The surface that the binder covered was almost entirely helical. It offered a run of aromatic and aliphatic side chains, together with polar residues that included a glutamine, a serine and an aspartate. It belonged to a periplasmic binding protein from Porphyromonas sp. CAG:1061, of which the sequence below may be one domain. The binder was a nanobody (VHH).

Target sequence: MFAEILDQREKGIAGFQQIVHNYQEALAIAANVPEEERPRVMLNTPFNDVWVLPAKQSVTASLIRDAGAIPETGEKEAGDVSHIGMEEALEKLSKADYWIGLGMATSYKELPEVLRTHAKEIRPIQLDHLYNNNAIISEAGGTAYYQEGIVRPDLILKDLIEIFHPELQEHTLYFYRHIAVE

Starting nanobody: QVQLVESGGGVVQPGRSLRLSCAASGSNFTIIQQGWYRQAPGKQRELVASILTYPNTTNYADSVKGRFTISRDNSKNTMYLQMNSLKPEDTAVYYCYARAMVLLPGGLLLRQEYWGQGTQVTVSS

The two are predicted to dock like this:
Amino acid sequence: MFAEILDQREKGIAGFQQIVHNYQEALAIAANVPEEERPRVMLNTPFNDVWVLPAKQSVTASLIRDAGAIPETGEKEAGDVSHIGMEEALEKLSKADYWIGLGMATSYKELPEVLRTHAKEIRPIQLDHLYNNNAIISEAGGTAYYQEGIVRPDLILKDLIEIFHPELQEHTLYFYRHIAVE
Amino acid sequence: QVQLVESGGGVVQPGRSLRLSCAASGSNFTIIQQGWYRQAPGKQRELVASILTYPNTTNYADSVKGRFTISRDNSKNTMYLQMNSLKPEDTAVYYCYARAMVLLPGGLLLRQEYWGQGTQVTVSS
């Protein structure tokens, strides 16, 4: 028991250092992406007709930037999220290259019908560029993204680079899945 | 927590040099990227220079290439910006930033971004 506890501490420290190194390697891959090659990324789906956009310096926005992409954010640098309405969200979607963070959707049909009726106006739908962070779902309905992902930002970054710039690495998606447009 | 402290700003004549420093302090963090932004009155904040801590890749805005040099002293967790051949258009508040992986209690790993308070650089005759 005592030796096992000490062994777990050493594995935890080595695990942290390895995760940081993995993150640095992935960041270096995406850091050279020219600005004009950085796709625009829309986030989330509405709840009661309100969309939540992250702050500019949020963890999610920062991960997307590190992956060589341009996240759609609110106006605030940090702190509170921004709330936008359906019309503004559809305008952003008409110009976006990717749409991620699709809630509980595991298929295209599970997106809110109001959004699917606007499919011709939603550029990521026209491009088949929909991804959701629910590739691994437990029996209780939780996702590995919100559990394992909070200690594995390196795997999140690798997923995002694979989604946005598949030519830059060979990586099998772990947290994200493609939501194929039917 | 990570705190960033800038120093080295001031008023200089055109053509002169300044060296900015940004010291990082705190615990349970590893800096993965650092850099400098600047903001002139009435303008948007713009990237000046950045450096990845691995593999030490640097990047510069076109307006400062060949005049400014970013570097790090890893043993002191301190970043520098050597600004040579300063022009009036370099007048701005210069902000250092750091992107770090932070290890929190319970093994939680966060990618965080930190900013200094800024240091004024004024280039005028």
């Amino acid at each position: 028991m005592f030796a096992e506890i000490l062994d777990q501490r050493e594995k935890g420290i080595a695990g942290f250092q390895q995760i940081v190194h993995n993150y640095q390697e992935a960041l270096a891959i995406a850091a050279n992406v020219p600005e004009e090659e950085r796709p625009r990324v829309m986030l989330n789906t509405p709840f009661n007709d309100v969309w939540v956009l992250p702050a500019k310096q949020s963890v999610t926005a920062s991960l997307i930037r590190d992956a060589g992409a341009i996240p759609e954010t609110g106006e605030k640098e940090a702190g509170d999220v921004s709330h936008i309405g359906m019309e503004e969200a559809l305008e952003k979607l008409s110009k976006a290259d990717y749409w991620i963070g699709l809630g509980m959707a595991t298929s295209y049909k599970e997106l809110p019908e109001v959004l699917r009726t606007h499919a011709k106006e939603i550029r990521p739908i026209q491009l088949d560029h929909l991804y959701n962070n629910n590739a691994i779902i437990s029996e209780a309905g939780g996702t590995a993204y919100y559990q394992e992902g909070i200690v594995r930002p390196d795997l999140i970054l690798k997923d995002l680079i694979e989604i946005f710039h598949p030519e830059l690495q060979e990586h099998t998606l772990y947290f994200y899945r493609h939501i194929a447009v039917e | 927590q990570v705190q960033l402290v800038e120093s080295g700003g001031g008023v200089v004549q055109p053509g002169r040099s300044l060296r900015l420093s940004c010291a990082a302090s705190g615990s349970n963090f590893t800096i993965i990227q650092q850099g400098w932004y600047r903001q002139a009155p009435g303008k948007q904040r713009e990237l000046v220079a950045s450096i990845l801590t691995y593999p030490n890749t640097t990047n510069y805005a076109d307006s400062v290439k060949g005049r400014f040099t970013i570097s790090r002293d890893n043993s002191k967790n301190t970043m520098y910006l050597q600004m040579n051949s300063l022009k009036p258009e370099d007048t701005a508040v210069y902000y250092c930033y750091a992107r770090a992986m932070v290890l929190l209690p319970g093994g939680l790993l966060l990618r965080q971004e930190y900013w200094g308070q800024g240091t004024q650089v004024t280039v005028s005759s």

Every structure and binding change here was computed, not measured, and reflects how a predictive model rated each variant's interface. Residues are numbered sequentially along each chain, without an antibody numbering scheme.

All three binding loops reached the target. CDR1 and CDR2 lay along the helix carrying target V20, Y23, Q24 and L27, while CDR3 covered a hydrophobic patch around target F16 and V151 and extended to target S62 and D66. A script made each candidate by swapping residues in the incumbent, the best design so far, and the two were then compared.

The first candidate combined I32Q in CDR1 with T53H in CDR2. Binder I32 had rested against target Y23 and Q24, and binder T53 had hydrogen-bonded to the same glutamine. Predicted binding was greatly reduced. The nanobody could no longer be placed reliably, so there were no new contacts to read. A polar amide may have suited the aromatic neighbour poorly, or histidine may have been too large for threonine's place, but the two effects could not be separated.

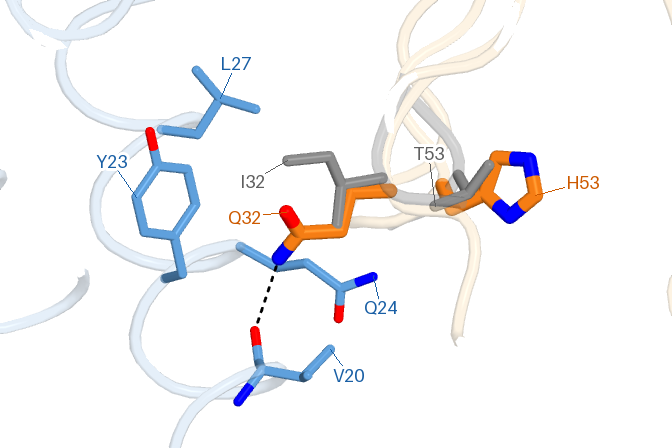
I32Q and T53H beside target V20, Y23, Q24 and L27, with old side chains gray, new ones orange and target residues blue. Here and below, any dashes link polar atoms that lie close in one sampled model; the discussion ignores those that don't recur across predictions.

Next came Y54N and P55I, both in CDR2. The tyrosine had lain against target H21 and Q24, whereas the proline had only grazed target A28. This candidate was a far poorer predicted binder, and its position on the target was uncertain. It had given up both an aromatic face and a residue that restricts the backbone, either of which might have mattered.

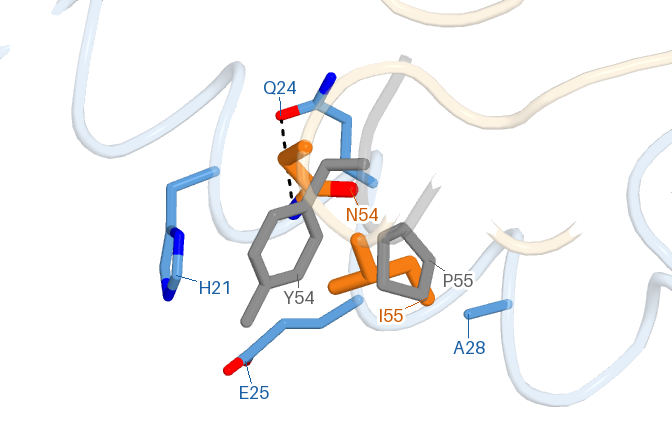
Y54N and P55I near target H21, Q24, E25 and A28.

M101V changed a CDR3 methionine that had touched target V20, Y23 and P153. The modelled interface deteriorated sharply, leaving no trustworthy arrangement of the two chains. Since valine is also hydrophobic, that property alone seemed insufficient here. Its short side chain, branched next to the backbone, probably could not span the same residues.

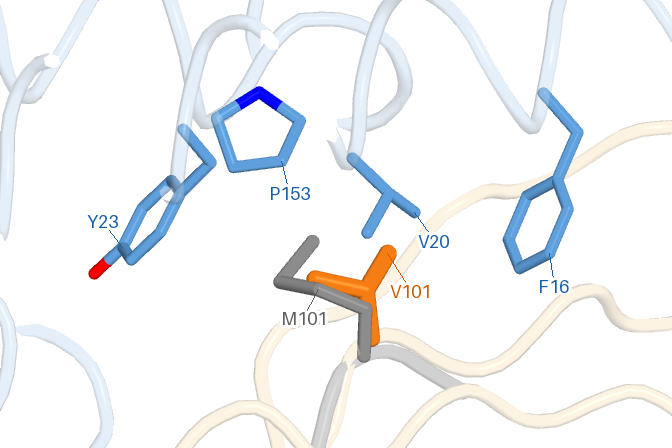
M101V among target F16, V20, Y23 and P153.

With Y54P, proline replaced the binder tyrosine that had covered target H21 and Q24. The swap was predicted to impair binding, and no dependable complex emerged. Loss of the broad aromatic surface was a plausible cause, although proline could also have distorted the loop.

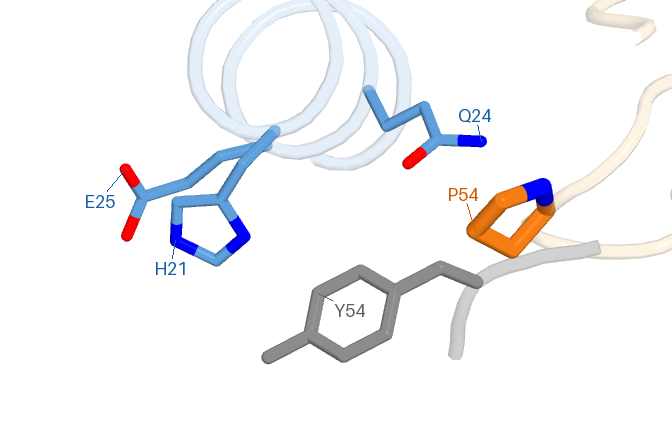
Y54P facing target H21, Q24 and E25.

Y54N was then made alone, exchanging that same partner of target H21 and Q24 for a small amide. Predicted binding was reduced, again without a reliable placement. Two unlike replacements had now given similar results, which suggested that the tyrosine itself was useful. The loss was smaller than with Y54N and P55I together, so P55I had probably added to that earlier damage.

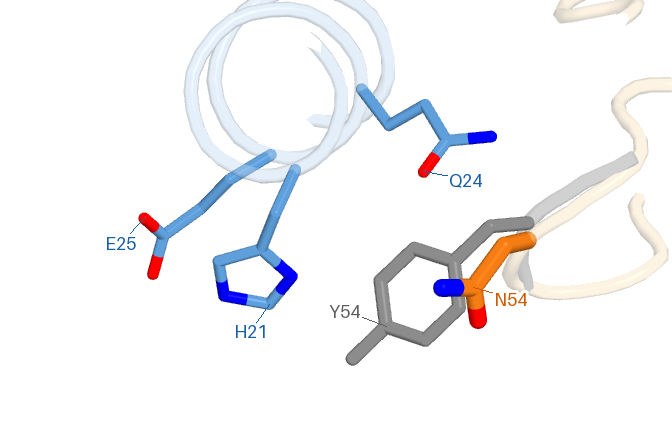
Y54N facing target H21, Q24 and E25.

R99K and E113D each shortened a CDR3 side chain while preserving its charge. Binder R99 had made only marginal contact with target D66, as had binder E113 with target Q57. The modelled interface improved, and both swaps passed into the incumbent.

Binder K99 now lay against target D66 and formed a salt bridge with it. Binder D113 hydrogen-bonded to target S62 and paired with target R65, while binder R111 gained a hydrogen bond to target Y23. The shorter side chains may have positioned their charges better, although neither swap could be credited separately.

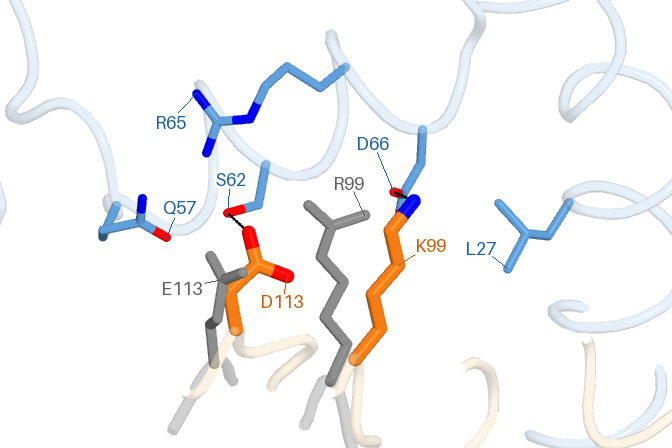
R99K and E113D with target L27, Q57, S62, R65 and D66.

The following candidate carried I32P and R111N. In the incumbent, binder I32 had touched target Y23, Q24 and L27. Binder R111, in CDR3, had leaned on target Y23 and S62, with a hydrogen bond to the tyrosine and a salt bridge to target D66. The pair was predicted to impair binding severely, and the contacts could not be established. Asparagine lacks arginine's charge and reach, and proline may have bent CDR1, so either swap was a possible cause.

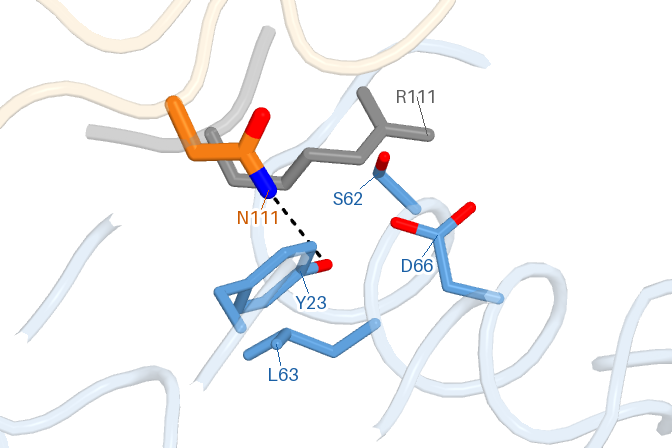
The R111N swap beside target Y23, S62, L63 and D66.

R111D reversed the charge of the arginine that had contacted target Y23, S62 and D66. The result was a much poorer predicted binder with no well-defined binding position. A carboxylate here would likely have repelled target D66, and so short a side chain could hardly have kept the contact with the tyrosine.

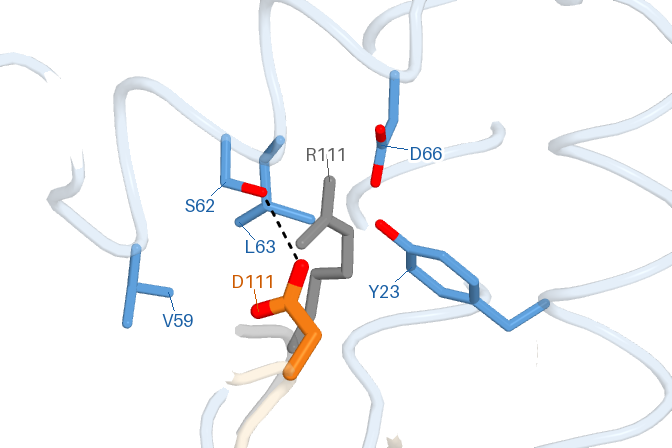
R111D near target Y23, V59, S62, L63 and D66.

L109I exchanged a CDR3 leucine for its isomer. The leucine had sat among target F16, I19, V151 and P153. Predicted binding was improved, and I109 was carried forward. It touched the same residues and made a backbone-to-backbone hydrogen bond with target I150. Leucine had made that bond in the starting design, so it was not peculiar to isoleucine. Branching nearer the backbone may have fitted the patch better, but the contacts did not settle the reason.

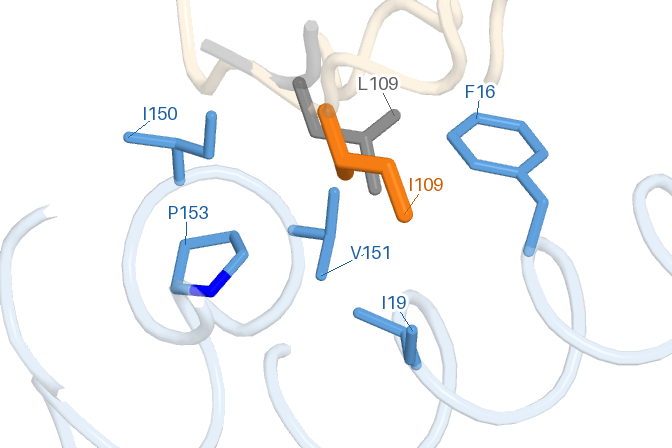
L109I among target F16, I19, I150, V151 and P153.

T30G and Q34M were tried together in CDR1. Binder T30 had rested on target V20, while binder Q34 had no consistent contact with the target. Predicted binding was essentially unchanged, and the incumbent stayed.

The glycine only brushed target F16 and V20, and the methionine found no steady partner. Nearby, the backbone of binder I31 gained a hydrogen bond to target Q24, binder T53 traded its hydrogen bond to that glutamine for simple contact, and binder Y54 reached target E25. These gains and losses may have cancelled out.

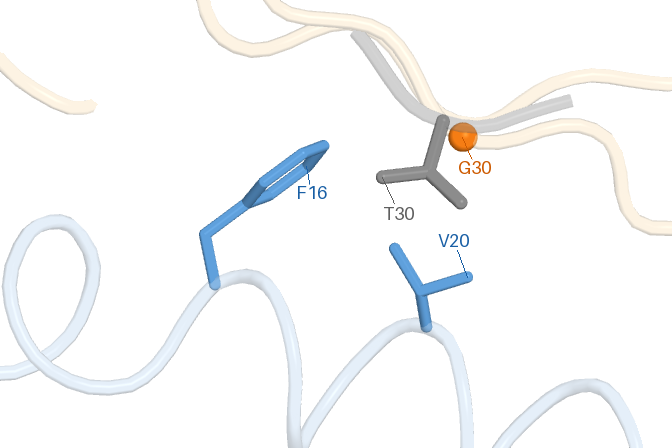
The T30G swap beside target F16 and V20.

L103Y and L108F put aromatic rings in place of two CDR3 leucines, which had touched target F16 and I150, respectively. The modelled interface deteriorated. Binder Y103 kept target F16 and added target G12, and binder F108 still met target I150, so the contacts did not explain the decline. The flat, bulkier rings may have fitted less comfortably, a reminder that touching more residues need not mean a better fit.

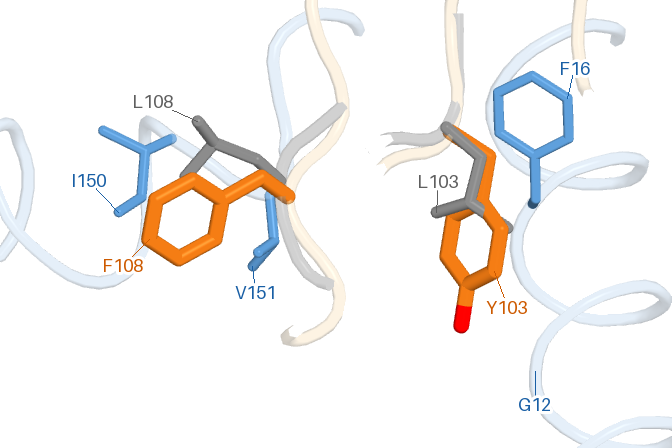
L103Y and L108F with target G12, F16, I150 and V151.

Another candidate joined L52M in CDR2 with I109Q. Binder L52 had contacted target L27 and A28, and binder I109 had occupied the patch of target F16, I19, V151 and P153. Predicted binding was strongly reduced. The methionine kept its neighbours and added target A31, whereas the glutamine lost target P153 but retained the backbone bond to target I150. Burying an amide among hydrocarbon side chains is costly because it gives up water without finding new hydrogen-bond partners. That made I109Q the likelier cause, though it was not isolated.

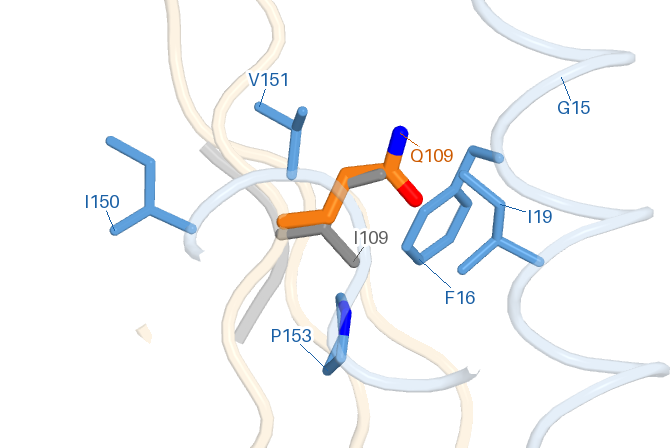
The I109Q swap among target G15, F16, I19, I150, V151 and P153.

R111K kept the positive charge at a position where arginine had lain against target Y23, S62 and D66 and formed a salt bridge with the aspartate. This candidate was a poorer predicted binder. Lysine preserved the salt bridge and the tyrosine contact, and it hydrogen-bonded to target S62, but it no longer nestled against the serine or the aspartate. Taken with the asparagine and aspartate variants, this suggested that the site favored arginine's broad guanidinium group as well as its charge.

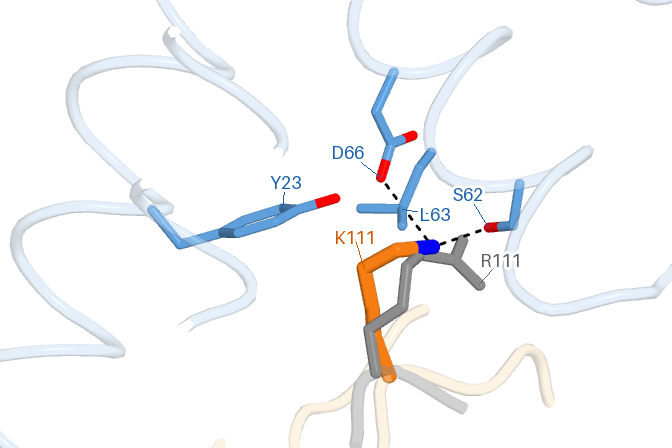
R111K beside target Y23, S62, L63 and D66.

I32V and M101L altered two hydrophobic residues facing the same helix. Binder I32 had touched target Y23, Q24 and L27, and binder M101 had touched target F16, V20, Y23 and P153. Together the swaps were predicted to improve binding, and both were kept.

Binder V32 held the same partners with a smaller side chain. Binder L101 gained target I19 and lost target P153. Leucine reaches farther than valine, which may explain why position 101 accepted it after M101V had fared badly. Which swap supplied the gain remained unknown.

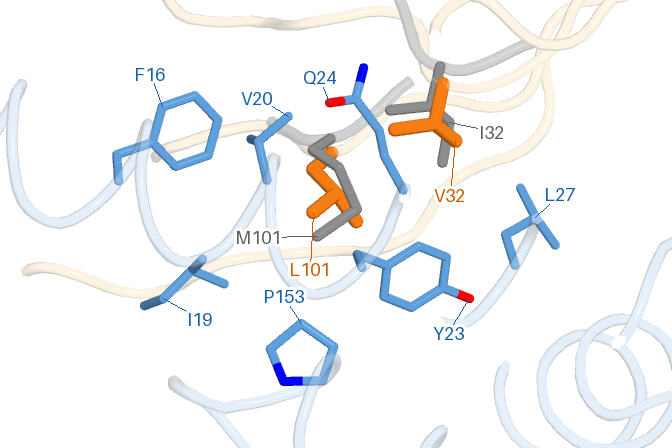
I32V and M101L with target F16, I19, V20, Y23, Q24, L27 and P153.

L108W was then paired with I109L. Binder L108 had lain on target I150, next to binder I109 in its patch of target F16, I19, V151 and P153. Predicted binding was reduced. Both positions kept their partners, including the backbone bond to target I150, while contacts elsewhere shifted in both directions: binder L101, for example, regained target P153 but lost target F16 and I19. Undoing the earlier L109I swap might have been enough to explain the decline, so the effect of tryptophan was unresolved.

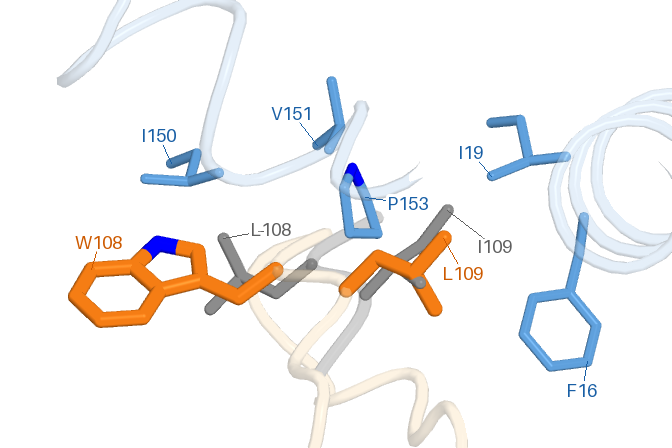
L108W and I109L near target F16, I19, I150, V151 and P153.

L103F placed a phenyl ring where the binder's leucine had met target F16. The modelled interface deteriorated greatly. The nanobody shifted position, and its F103 had no stable contact with the target. Binder L101 lost target I19, and binder K99 no longer rested against target D66. Both candidates with a ring at position 103 had now fared worse, which suggested that this position suited a smaller, aliphatic side chain.

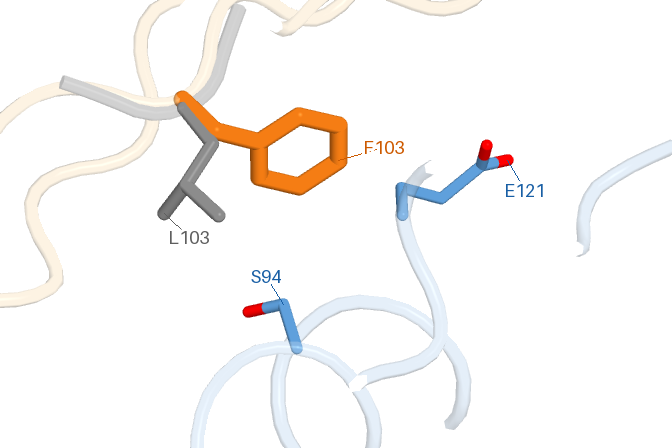
L103F, with the incumbent laid onto the candidate's pose and target S94 and E121 drawn.

T30G, made alone, removed the binder side chain that had touched target V20. This candidate was a better predicted binder and became the incumbent. Glycine again only skimmed target F16 and V20, and again the backbone of binder I31 bonded to target Q24 while binder Y54 reached target E25. This time binder T53 kept its hydrogen bond. Binder L101 also gained target P153, and binder K99 lost close packing with target D66 but retained the salt bridge.

Glycine's flexibility may have let CDR1 settle against the helix. The earlier neutral result could have reflected Q34M, but I32V and M101L had been added since, so the comparison was not clean.

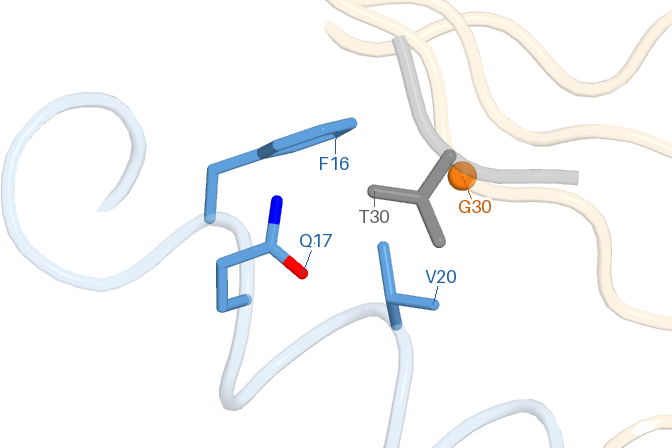
T30G beside target F16, Q17 and V20.

That candidate was the best design overall. It carried T30G, I32V, R99K, M101L, L109I and E113D, and it was a far better predicted binder than the start, with a confidently modelled interface.

Final nanobody: QVQLVESGGGVVQPGRSLRLSCAASGSNFGIVQQGWYRQAPGKQRELVASILTYPNTTNYADSVKGRFTISRDNSKNTMYLQMNSLKPEDTAVYYCYAKALVLLPGGLILRQDYWGQGTQVTVSS

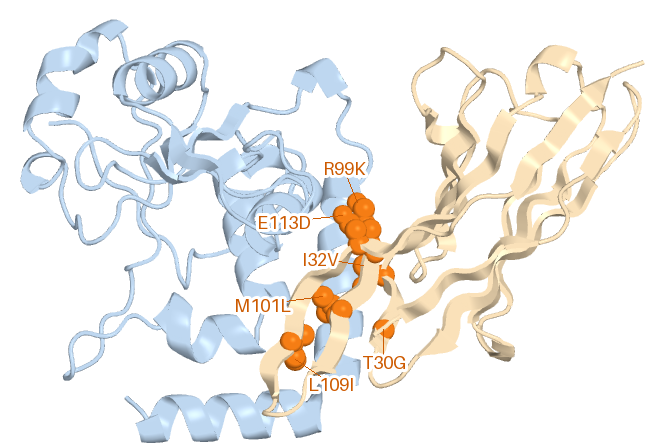
The final complex, with the target pale blue, the binder pale orange and the side chains that differ from the start as orange spheres.

For this target, the predictions favored medium-sized aliphatic side chains over the hydrophobic patch. Binder L101 and I109 shared target F16, I19 and P153, with binder L103 and L108 alongside and a backbone hydrogen bond from position 109 to target I150. Farther along the helix, they favored hydrophobic residues at binder positions 32 and 52, tyrosine at 54 and, in the final setting, glycine at 30. Target Q24 was held by hydrogen bonds from binder T53 and the backbone of binder I31.

At target D66, the preferred partners were binder R111 and K99. Binder D113 arrived with K99, but its contacts did not persist in the final model. The predictions argued against valine at binder position 101, rings at 103, and the replacements tried for binder Y54 and R111. On the weaker evidence of paired swaps, they also discouraged glutamine at binder positions 32 and 109 and proline at 32. What they mostly favored was a small adjustment of length or branching that preserved each position's chemical character.